The target is a phosphoribosyltransferase domain-containing protein from Prevotellaceae, possibly just one domain of it. The site is a helix and its flanking loops, where aromatic, aliphatic and charged side chains mix.

Target sequence: MKVMAEYTTIITNWKHLKNGLPYKWIVDYASYNAYGNFKLSAEDWEKRDYIVNFKGNSELTTEIDHQQALKKAISDITTLIKETFSDAANQLTLVCIPASTRANTKRRFEEFSKEVCEKTGMANAYPLISWTTKTNPDDGEEEDEYAFDFEAIKGKDILLFDDIIASGSSVCKFADKLKEEGANVIAAIALGKKL

The starting binder, a 118-residue nanobody: QLQLVESGGGLVQAGGSLRLSCTASGSYLVMGWFRQGPGKEREFVASIVRSDGITYYADSVKGRFTISRDNAKNTLYLQMNSLKSEDTAVYYCAALSYGSGSGVEEHWGKGTRVTVSS

This is the structural model for those sequences.
Amino acid sequence: MKVMAEYTTIITNWKHLKNGLPYKWIVDYASYNAYGNFKLSAEDWEKRDYIVNFKGNSELTTEIDHQQALKKAISDITTLIKETFSDAANQLTLVCIPASTRANTKRRFEEFSKEVCEKTGMANAYPLISWTTKTNPDDGEEEDEYAFDFEAIKGKDILLFDDIIASGSSVCKFADKLKEEGANVIAAIALGKKL
Amino acid sequence: QLQLVESGGGLVQAGGSLRLSCTASGSYLVMGWFRQGPGKEREFVASIVRSDGITYYADSVKGRFTISRDNAKNTLYLQMNSLKSEDTAVYYCAALSYGSGSGVEEHWGKGTRVTVSS
Repeated sequence: MKVMAEYTTIITNWKHLKNGLPYKWIVDYASYNAYGNFKLSAEDWEKRDYIVNFKGNSELTTEIDHQQALKKAISDITTLIKETFSDAANQLTLVCIPASTRANTKRRFEEFSKEVCEKTGMANAYPLISWTTKTNPDDGEEEDEYAFDFEAIKGKDILLFDDIIASGSSVCKFADKLKEEGANVIAAIALGKKL
Repeated sequence: QLQLVESGGGLVQAGGSLRLSCTASGSYLVMGWFRQGPGKEREFVASIVRSDGITYYADSVKGRFTISRDNAKNTLYLQMNSLKSEDTAVYYCAALSYGSGSGVEEHWGKGTRVTVSS
């Protein structure tokens, strides 16, 4: 309650998710149907490419493309955090929402979270994610599972990060889980918003 | 200049199937199919975005047509099932690419004719 009131004077004119969580993003991710994609501008395509290259798991994304997007994302998100929170950023913990696999989570968030936290003074929650690989007894396929050390985030002021927000349902669900585990989730930020 | 070469058109009975192909000579942002029936304006059929592989369909073909690709051959496919007489058209492969400036360029194939007989 007291912490939320303090941050509401810092976070102004942000949009809100269905659960009331304020959120902000860097680029609009144009979401056209039908022939609308053939009407997108070069700028619209550059914004889409930024998100896809940051994710880095598209078949046609090169390592150079990924590294360029990663460096830009670090710069853009660091700038947003410093412009919003200034010195108060050093009181926050950055939580990047894990991808579905260990490899994708590492590719997207390991260096990103390290660099952003170093530049902003935020605590880094990336080490709180642990992974196991389980073999499906039905077909022998291996699948990654993650666990998050919720005990370590109790009482912490959390800034959530995800690469893209569409409906916002996954971000809301993760934020609500953190709240249930005793964290104070302040806001969410993303590289893109799917329109 | 990006070149688009279609193939696979022909005559087919209603209820039948046909598969169109389009090979691109270079990189693209989005690639897809449009069609123009007799006396009609060109209309969107289906597309795929290069970078993420997400596909889009016109309502009139959803559930009957499937777009896919072979990235090694830089080739786009349109599998057309449960064909109807209203699917009769010249089918054009189309793509966007970045232009030499800061804009985008449209590219069109010559088209391939599909005729669905009743």

Numbering runs sequentially along each chain, not by an antibody scheme, and the binder's variable loops are called CDR1, CDR2 and CDR3. All structures and outcomes here are a model's predictions, plausible but never measured. Each mutant is made from the running best, initially the starting binder.

Does binding rise when binder valine 104, a CDR3 residue resting on target Ala42, goes to alanine? No, predicted binding falls sharply, and the model cannot place the binder reliably. Alanine probably leaves too little nonpolar surface against the helix.

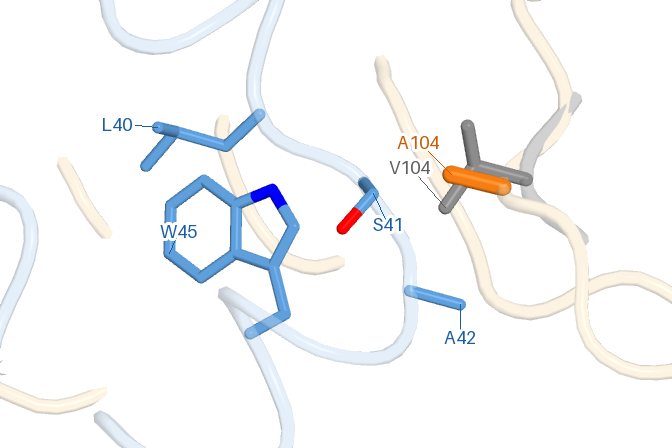
Valine 104 to alanine, with the old side chain gray, the new one orange, and target Ser41, Ala42 and Trp45 blue. Here and below, any dashes link polar atoms that lie close in one sampled model; some don't hold up in repeat predictions, and the text doesn't count them.

In CDR2, binder Arg50 lies against target Leu60. Where does arginine 50 to threonine land relative to the running best? Below it in the prediction, with no dependable pose. Threonine may be too short to cover the leucine.

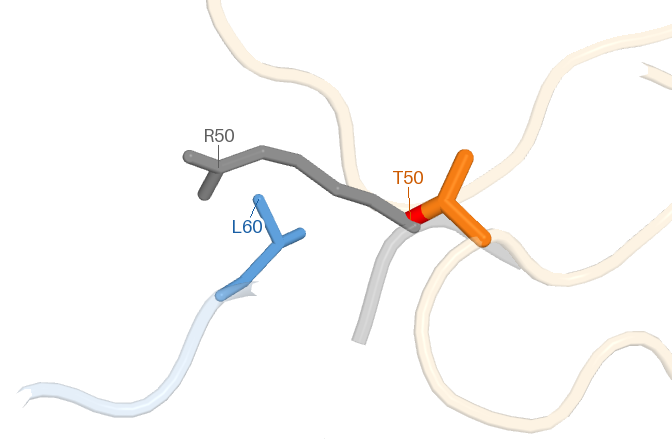
Arginine 50 to threonine, beside target Leu60.

In CDR1, binder Leu29 touches target Trp45. Does leucine 29 to isoleucine disrupt association? No, modelled association improves, and this mutant becomes the running best. Ile29 still meets Trp45, while binder Ser51 gains a hydrogen bond to target Asp49 and binder Ala94 eases off target Phe38. The different branching may subtly reseat the binder.

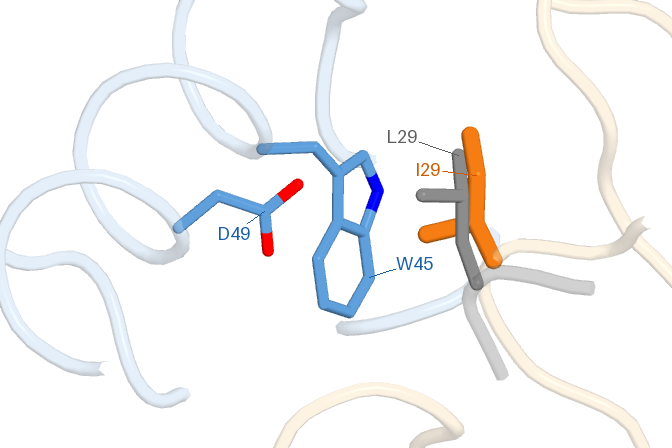
Leucine 29 to isoleucine, with target Trp45 and Asp49.

Binder Val104 still rests on target Ala42. Would valine 104 to threonine make a stronger or weaker binder? Weaker, the model predicts. Thr104 keeps the contact, binder Leu96 reaches target Trp45, and binder Ser47 leaves target Phe38. Since threonine resembles valine in shape, its hydroxyl is the likely cost at this nonpolar spot.

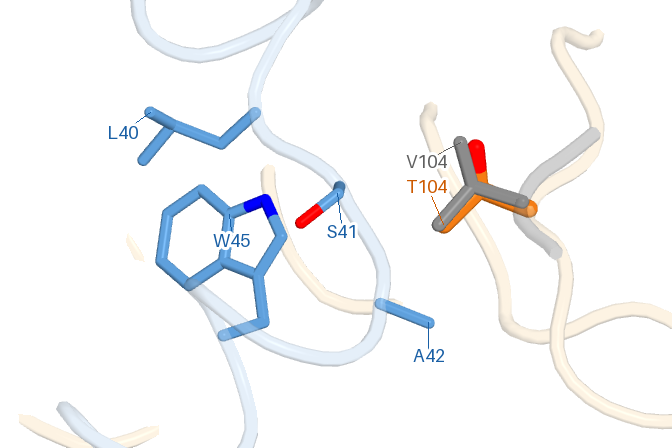
Valine 104 to threonine, near target Ser41, Ala42 and Trp45.

Does changing binder arginine 50 to tyrosine, over target Leu60, improve recognition? No, predicted recognition worsens. The ring still touches Leu60, but binder Asp52 loses its contact with target Val52, suggesting that it unsettles the rest of CDR2.

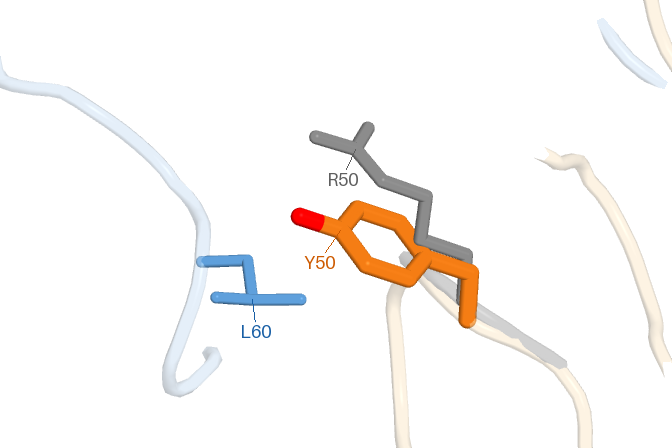
Arginine 50 to tyrosine, beside target Leu60.

Binder Val30 in CDR1 touches target Phe38 and Trp45. Does binding rise after valine 30 to threonine? No, computed binding stays about level, and valine is kept. Thr30 meets both rings, and nearby contacts shuffle, with binder Ala94 replacing Ser47 against target Phe38. Preserving the branched shape may be enough here.

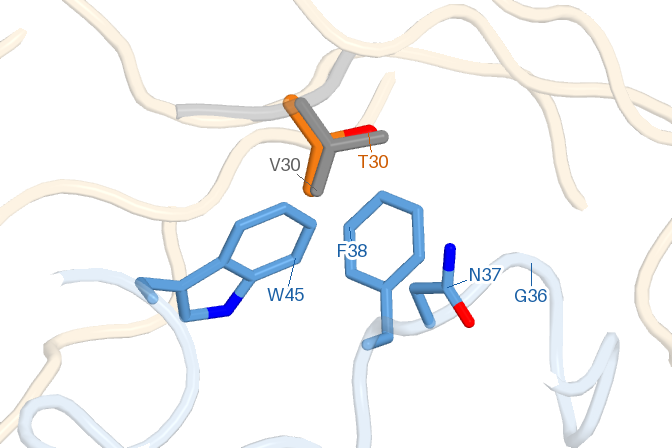
Valine 30 to threonine, with target Phe38 and Trp45.

Binder Asp52 in CDR2 forms a salt bridge with target Arg48 and touches target Val52. Does aspartate 52 to phenylalanine disrupt association? Yes, severely in the model, which finds no convincing complex. Losing the charge pair and adding a bulky ring could both contribute.

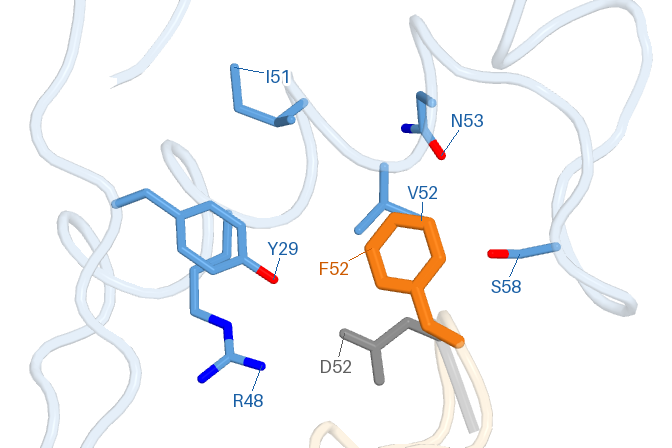
Aspartate 52 to phenylalanine, laid onto the earlier design's pose, with target Arg48 and Val52.

Would binder valine 30 to proline, against target Phe38 and Trp45, give a stronger or weaker binder? Much weaker by prediction, with no reliable placement. Proline restricts the backbone and lacks an amide hydrogen, so it may distort CDR1.

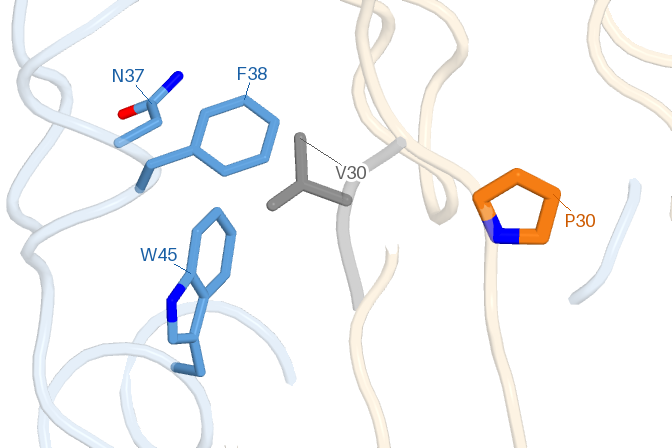
Valine 30 to proline, overlaid on the earlier design's pose, with target Phe38 and Trp45.

Does binder aspartate 52 to serine, a small polar replacement for target Arg48's partner, improve recognition? No, predicted recognition is far worse, and the pose is uncertain. With both small and large neutral residues faring badly, the missing salt bridge is a likelier cause than bulk.

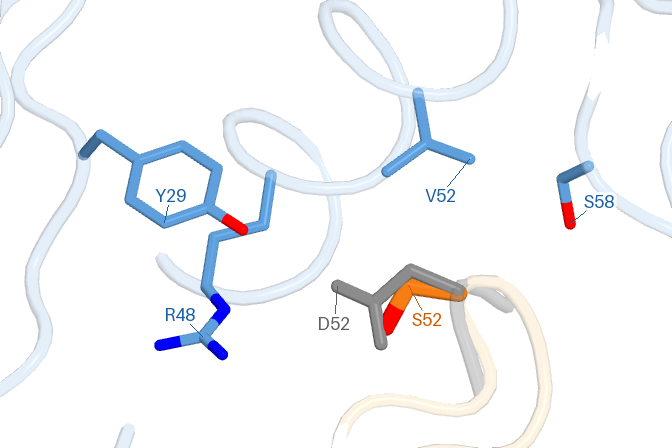
Aspartate 52 to serine, near target Arg48 and Val52.

Binder Tyr98 in CDR3 lies across target Ala42, Trp45 and Glu46 and hydrogen-bonds to target Asp49; outside it, binder Leu96 touches target Phe38 and binder Gly103 grazes Ala42. Just past CDR2, binder Tyr56 hydrogen-bonds to target Ser31 and touches target Asn37. Does binding rise with tyrosine 56 to aspartate, leucine 96 to asparagine and glycine 103 to leucine together? No, predicted binding is about unchanged, and none is kept. Asp56 and Asn96 touch target Ala34 and Phe38 respectively and hydrogen-bond to their backbones, while Leu103 remains peripheral. Gains and losses may cancel.

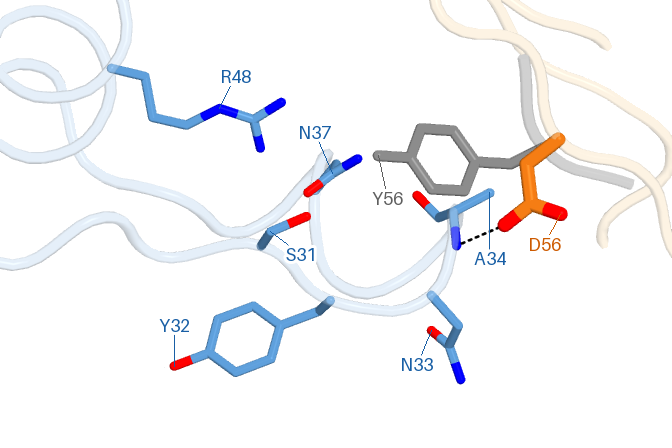
Tyrosine 56 to aspartate, with target Ser31, Ala34 and Asn37.

Where does binder tyrosine 98 to lysine land, replacing the ring that covers target Ala42, Trp45 and Glu46 and bonds to Asp49? Far below the running best in the prediction, without a trustworthy pose. Despite the acidic neighbors, a positive charge apparently cannot replace the broad ring and its hydroxyl.

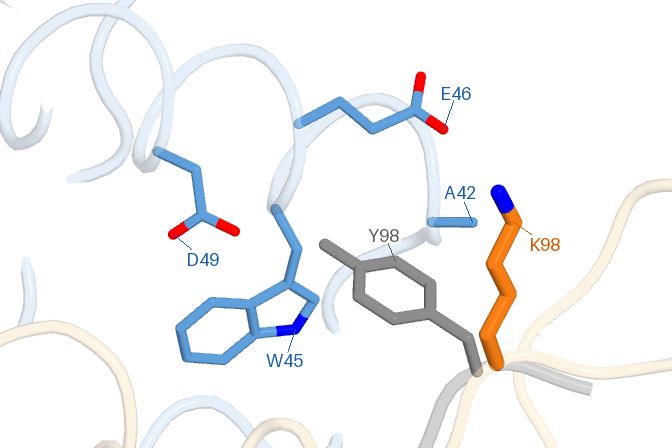
Tyrosine 98 to lysine, with target Ala42, Trp45, Glu46 and Asp49.

Binder Val49 in CDR2 sits against target Trp45. Does valine 49 to phenylalanine disrupt association? Yes, predicted association suffers greatly, and no clear binding mode emerges. There is probably no room for another ring beside the tryptophan.

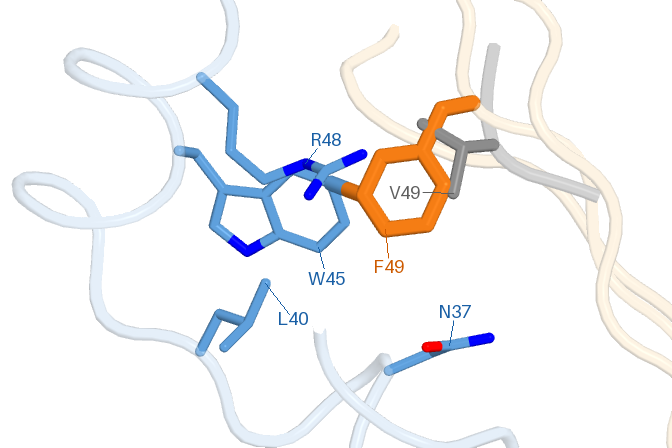
Valine 49 to phenylalanine, near target Trp45 and Arg48.

At the base of CDR3, binder Ala94 only brushes target Phe38. Would alanine 94 to methionine make a stronger or weaker binder? Neither: modelled binding is comparable, so alanine stays. Met94 reaches Phe38 and binder Val49 and Tyr56 meet target Tyr32, but binder Val30 and Ser47 leave Phe38. The longer side chain seems to trade some contacts for others.

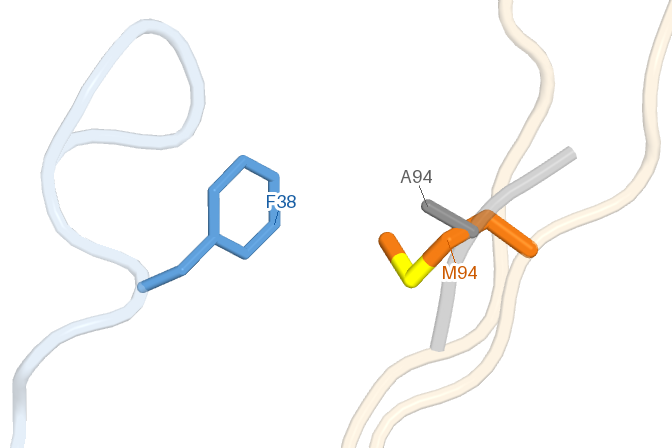
Alanine 94 to methionine, beside target Phe38.

Binder Arg50 touches target Leu60, binder Asp52 pairs with target Arg48, and binder Ser102 in CDR3 skims target Ala42. Do arginine 50 to asparagine, aspartate 52 to glutamate and serine 102 to threonine improve recognition? No, computed recognition worsens greatly, leaving no reliable pose. Glutamate may misplace the charge, or asparagine may fall short of Leu60, but the effects cannot be separated.

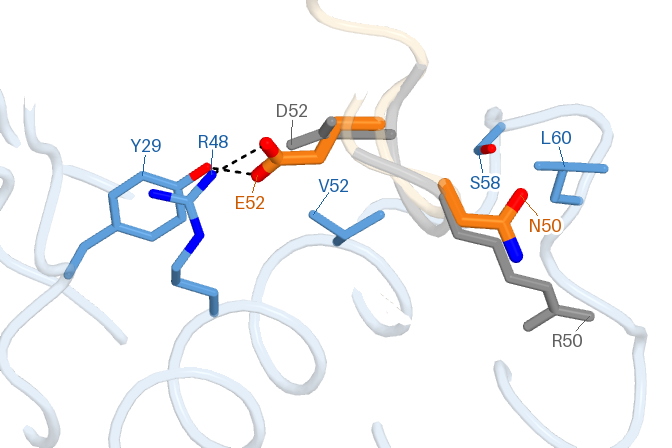
Aspartate 52 to glutamate and arginine 50 to asparagine, with target Arg48, Val52 and Leu60.

Target Phe38 is grazed by binder framework residue Gly32 and touched by Leu96, while binder Tyr98 covers the helix around target Trp45. Does binding rise with glycine 32 to arginine, leucine 96 to methionine and tyrosine 98 to tryptophan? No, predicted binding drops steeply, and the complex is unresolved. Crowding is plausible, though no single mutation can be blamed.

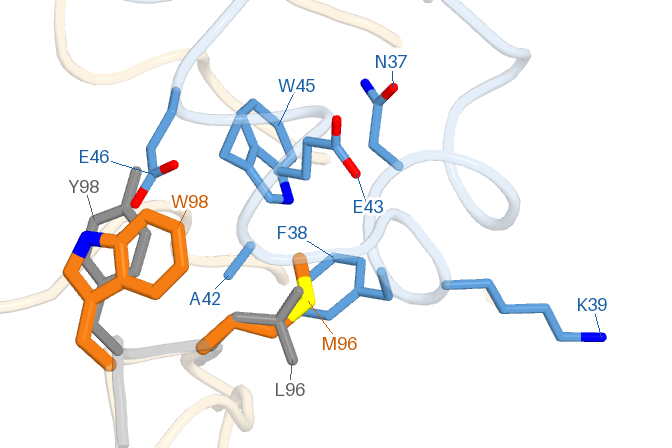
Tyrosine 98 to tryptophan and leucine 96 to methionine, laid onto the earlier design's pose, with target Phe38 and Trp45.

Binder Ser51 in CDR2 hydrogen-bonds to target Asp49 and Ser58, binder Ser97 in CDR3 has no lasting target contact, and binder Val104 rests on target Ala42. Where does the mutant with serine 51 to leucine, serine 97 to threonine and valine 104 to leucine land? Far above the running best in the prediction, so all three mutations are carried forward.

Leu51 gives up the hydrogen bond to Asp49 but lies against target Asp49, Val52 and Leu60, keeping the backbone bond to Ser58. Leu104 spans target Ser41, Ala42 and Trp45, while Thr97 still makes no steady contact. Elsewhere, binder Val49 and Tyr56 reach target Tyr32 as some framework contacts lapse. Broader nonpolar packing by the leucines is the likely reason, though neither is tested alone.

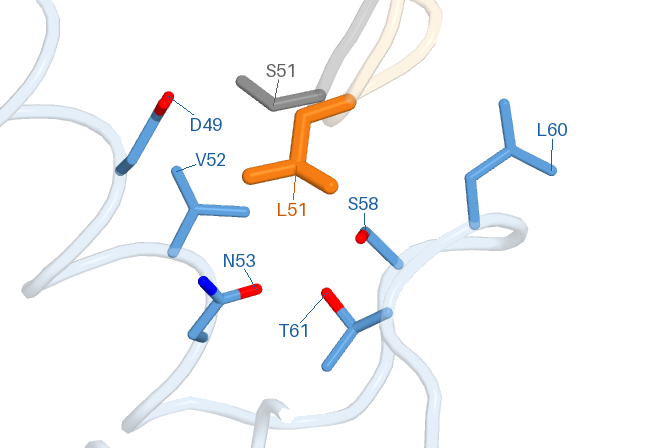
Serine 51 to leucine, with target Asp49, Val52, Ser58 and Leu60.

Binder Val49 now touches target Tyr32 and Trp45, binder Leu51 covers target Val52 and Leu60, and binder Asp52 pairs with target Arg48. Do valine 49 to leucine, leucine 51 to tryptophan and aspartate 52 to asparagine disrupt association? Yes, modelled association is badly disrupted, with no credible pose. Added bulk, lost charge or both may be responsible.

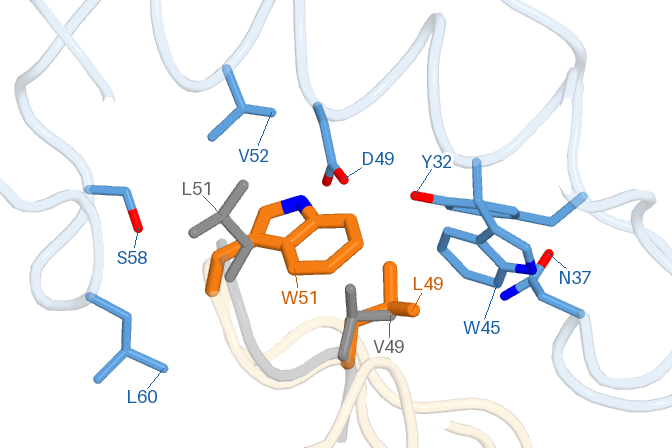
Leucine 51 to tryptophan and valine 49 to leucine, with target Tyr32, Trp45, Val52 and Leu60.

Binder Val30 touches target Tyr32 and Trp45, binder Ser47 just before CDR2 brushes Tyr32, and binder Arg50 lies on target Leu60. Would valine 30 to tyrosine, serine 47 to threonine and arginine 50 to tryptophan make a stronger or weaker binder? Weaker, by prediction. Tyr30 and Trp50 keep the same partners and Thr47 hydrogen-bonds to Tyr32, but binder Leu96 loses target Phe38. The larger rings may shift the fit, though the contacts do not settle the cause.

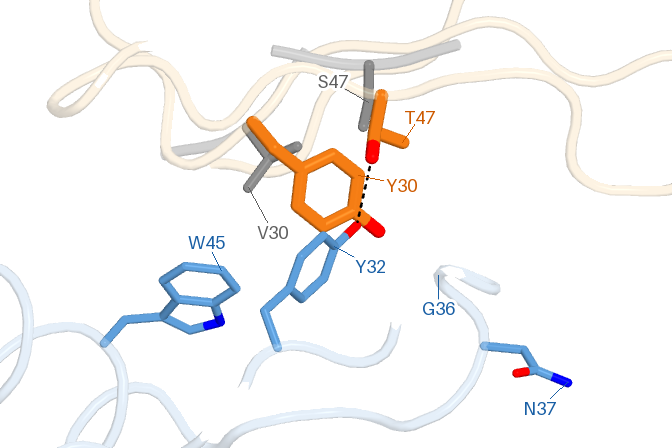
Valine 30 to tyrosine and serine 47 to threonine, with target Tyr32 and Trp45.

The best design overall carries leucine 29 to isoleucine, serine 51 to leucine, serine 97 to threonine and valine 104 to leucine. It is predicted to be far better than the start, with moderate confidence in its interface.

Final sequence: QLQLVESGGGLVQAGGSLRLSCTASGSYIVMGWFRQGPGKEREFVASIVRLDGITYYADSVKGRFTISRDNAKNTLYLQMNSLKSEDTAVYYCAALTYGSGSGLEEHWGKGTRVTVSS

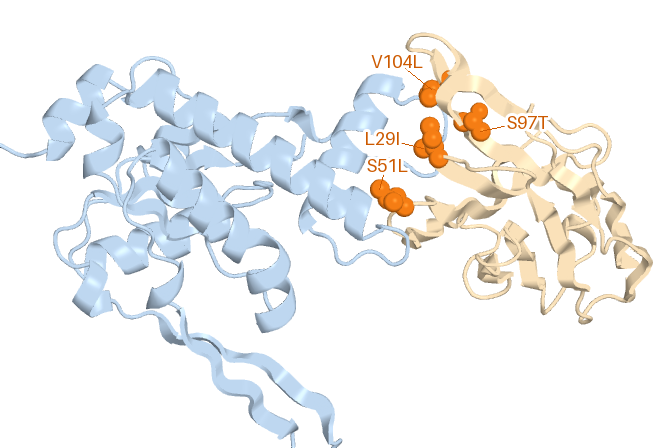
The final complex, with the target pale blue, the binder pale orange and the side chains changed from the start as orange spheres.

The predictions favor a binder that surrounds target Trp45 with medium-sized aliphatic side chains (Ile29, Val30, Val49 and Leu104) and with Tyr98, whose hydroxyl can reach target Asp49. In CDR2, they favor Arg50 and Leu51 over target Leu60, next to an aspartate at 52 that pairs with target Arg48. Binder Phe34, Leu96 and Glu106 cover target Phe38, a region where some substitutions are tolerated without gain.

They disfavor a smaller or polar residue at binder position 104, a neutral one at 52, an aromatic ring at 49, proline at 30, lysine at 98, and threonine or tyrosine at 50. Extra hydrogen bonds alone do not assure a predicted gain: the favored design pairs well-fitted nonpolar packing with an intact salt bridge.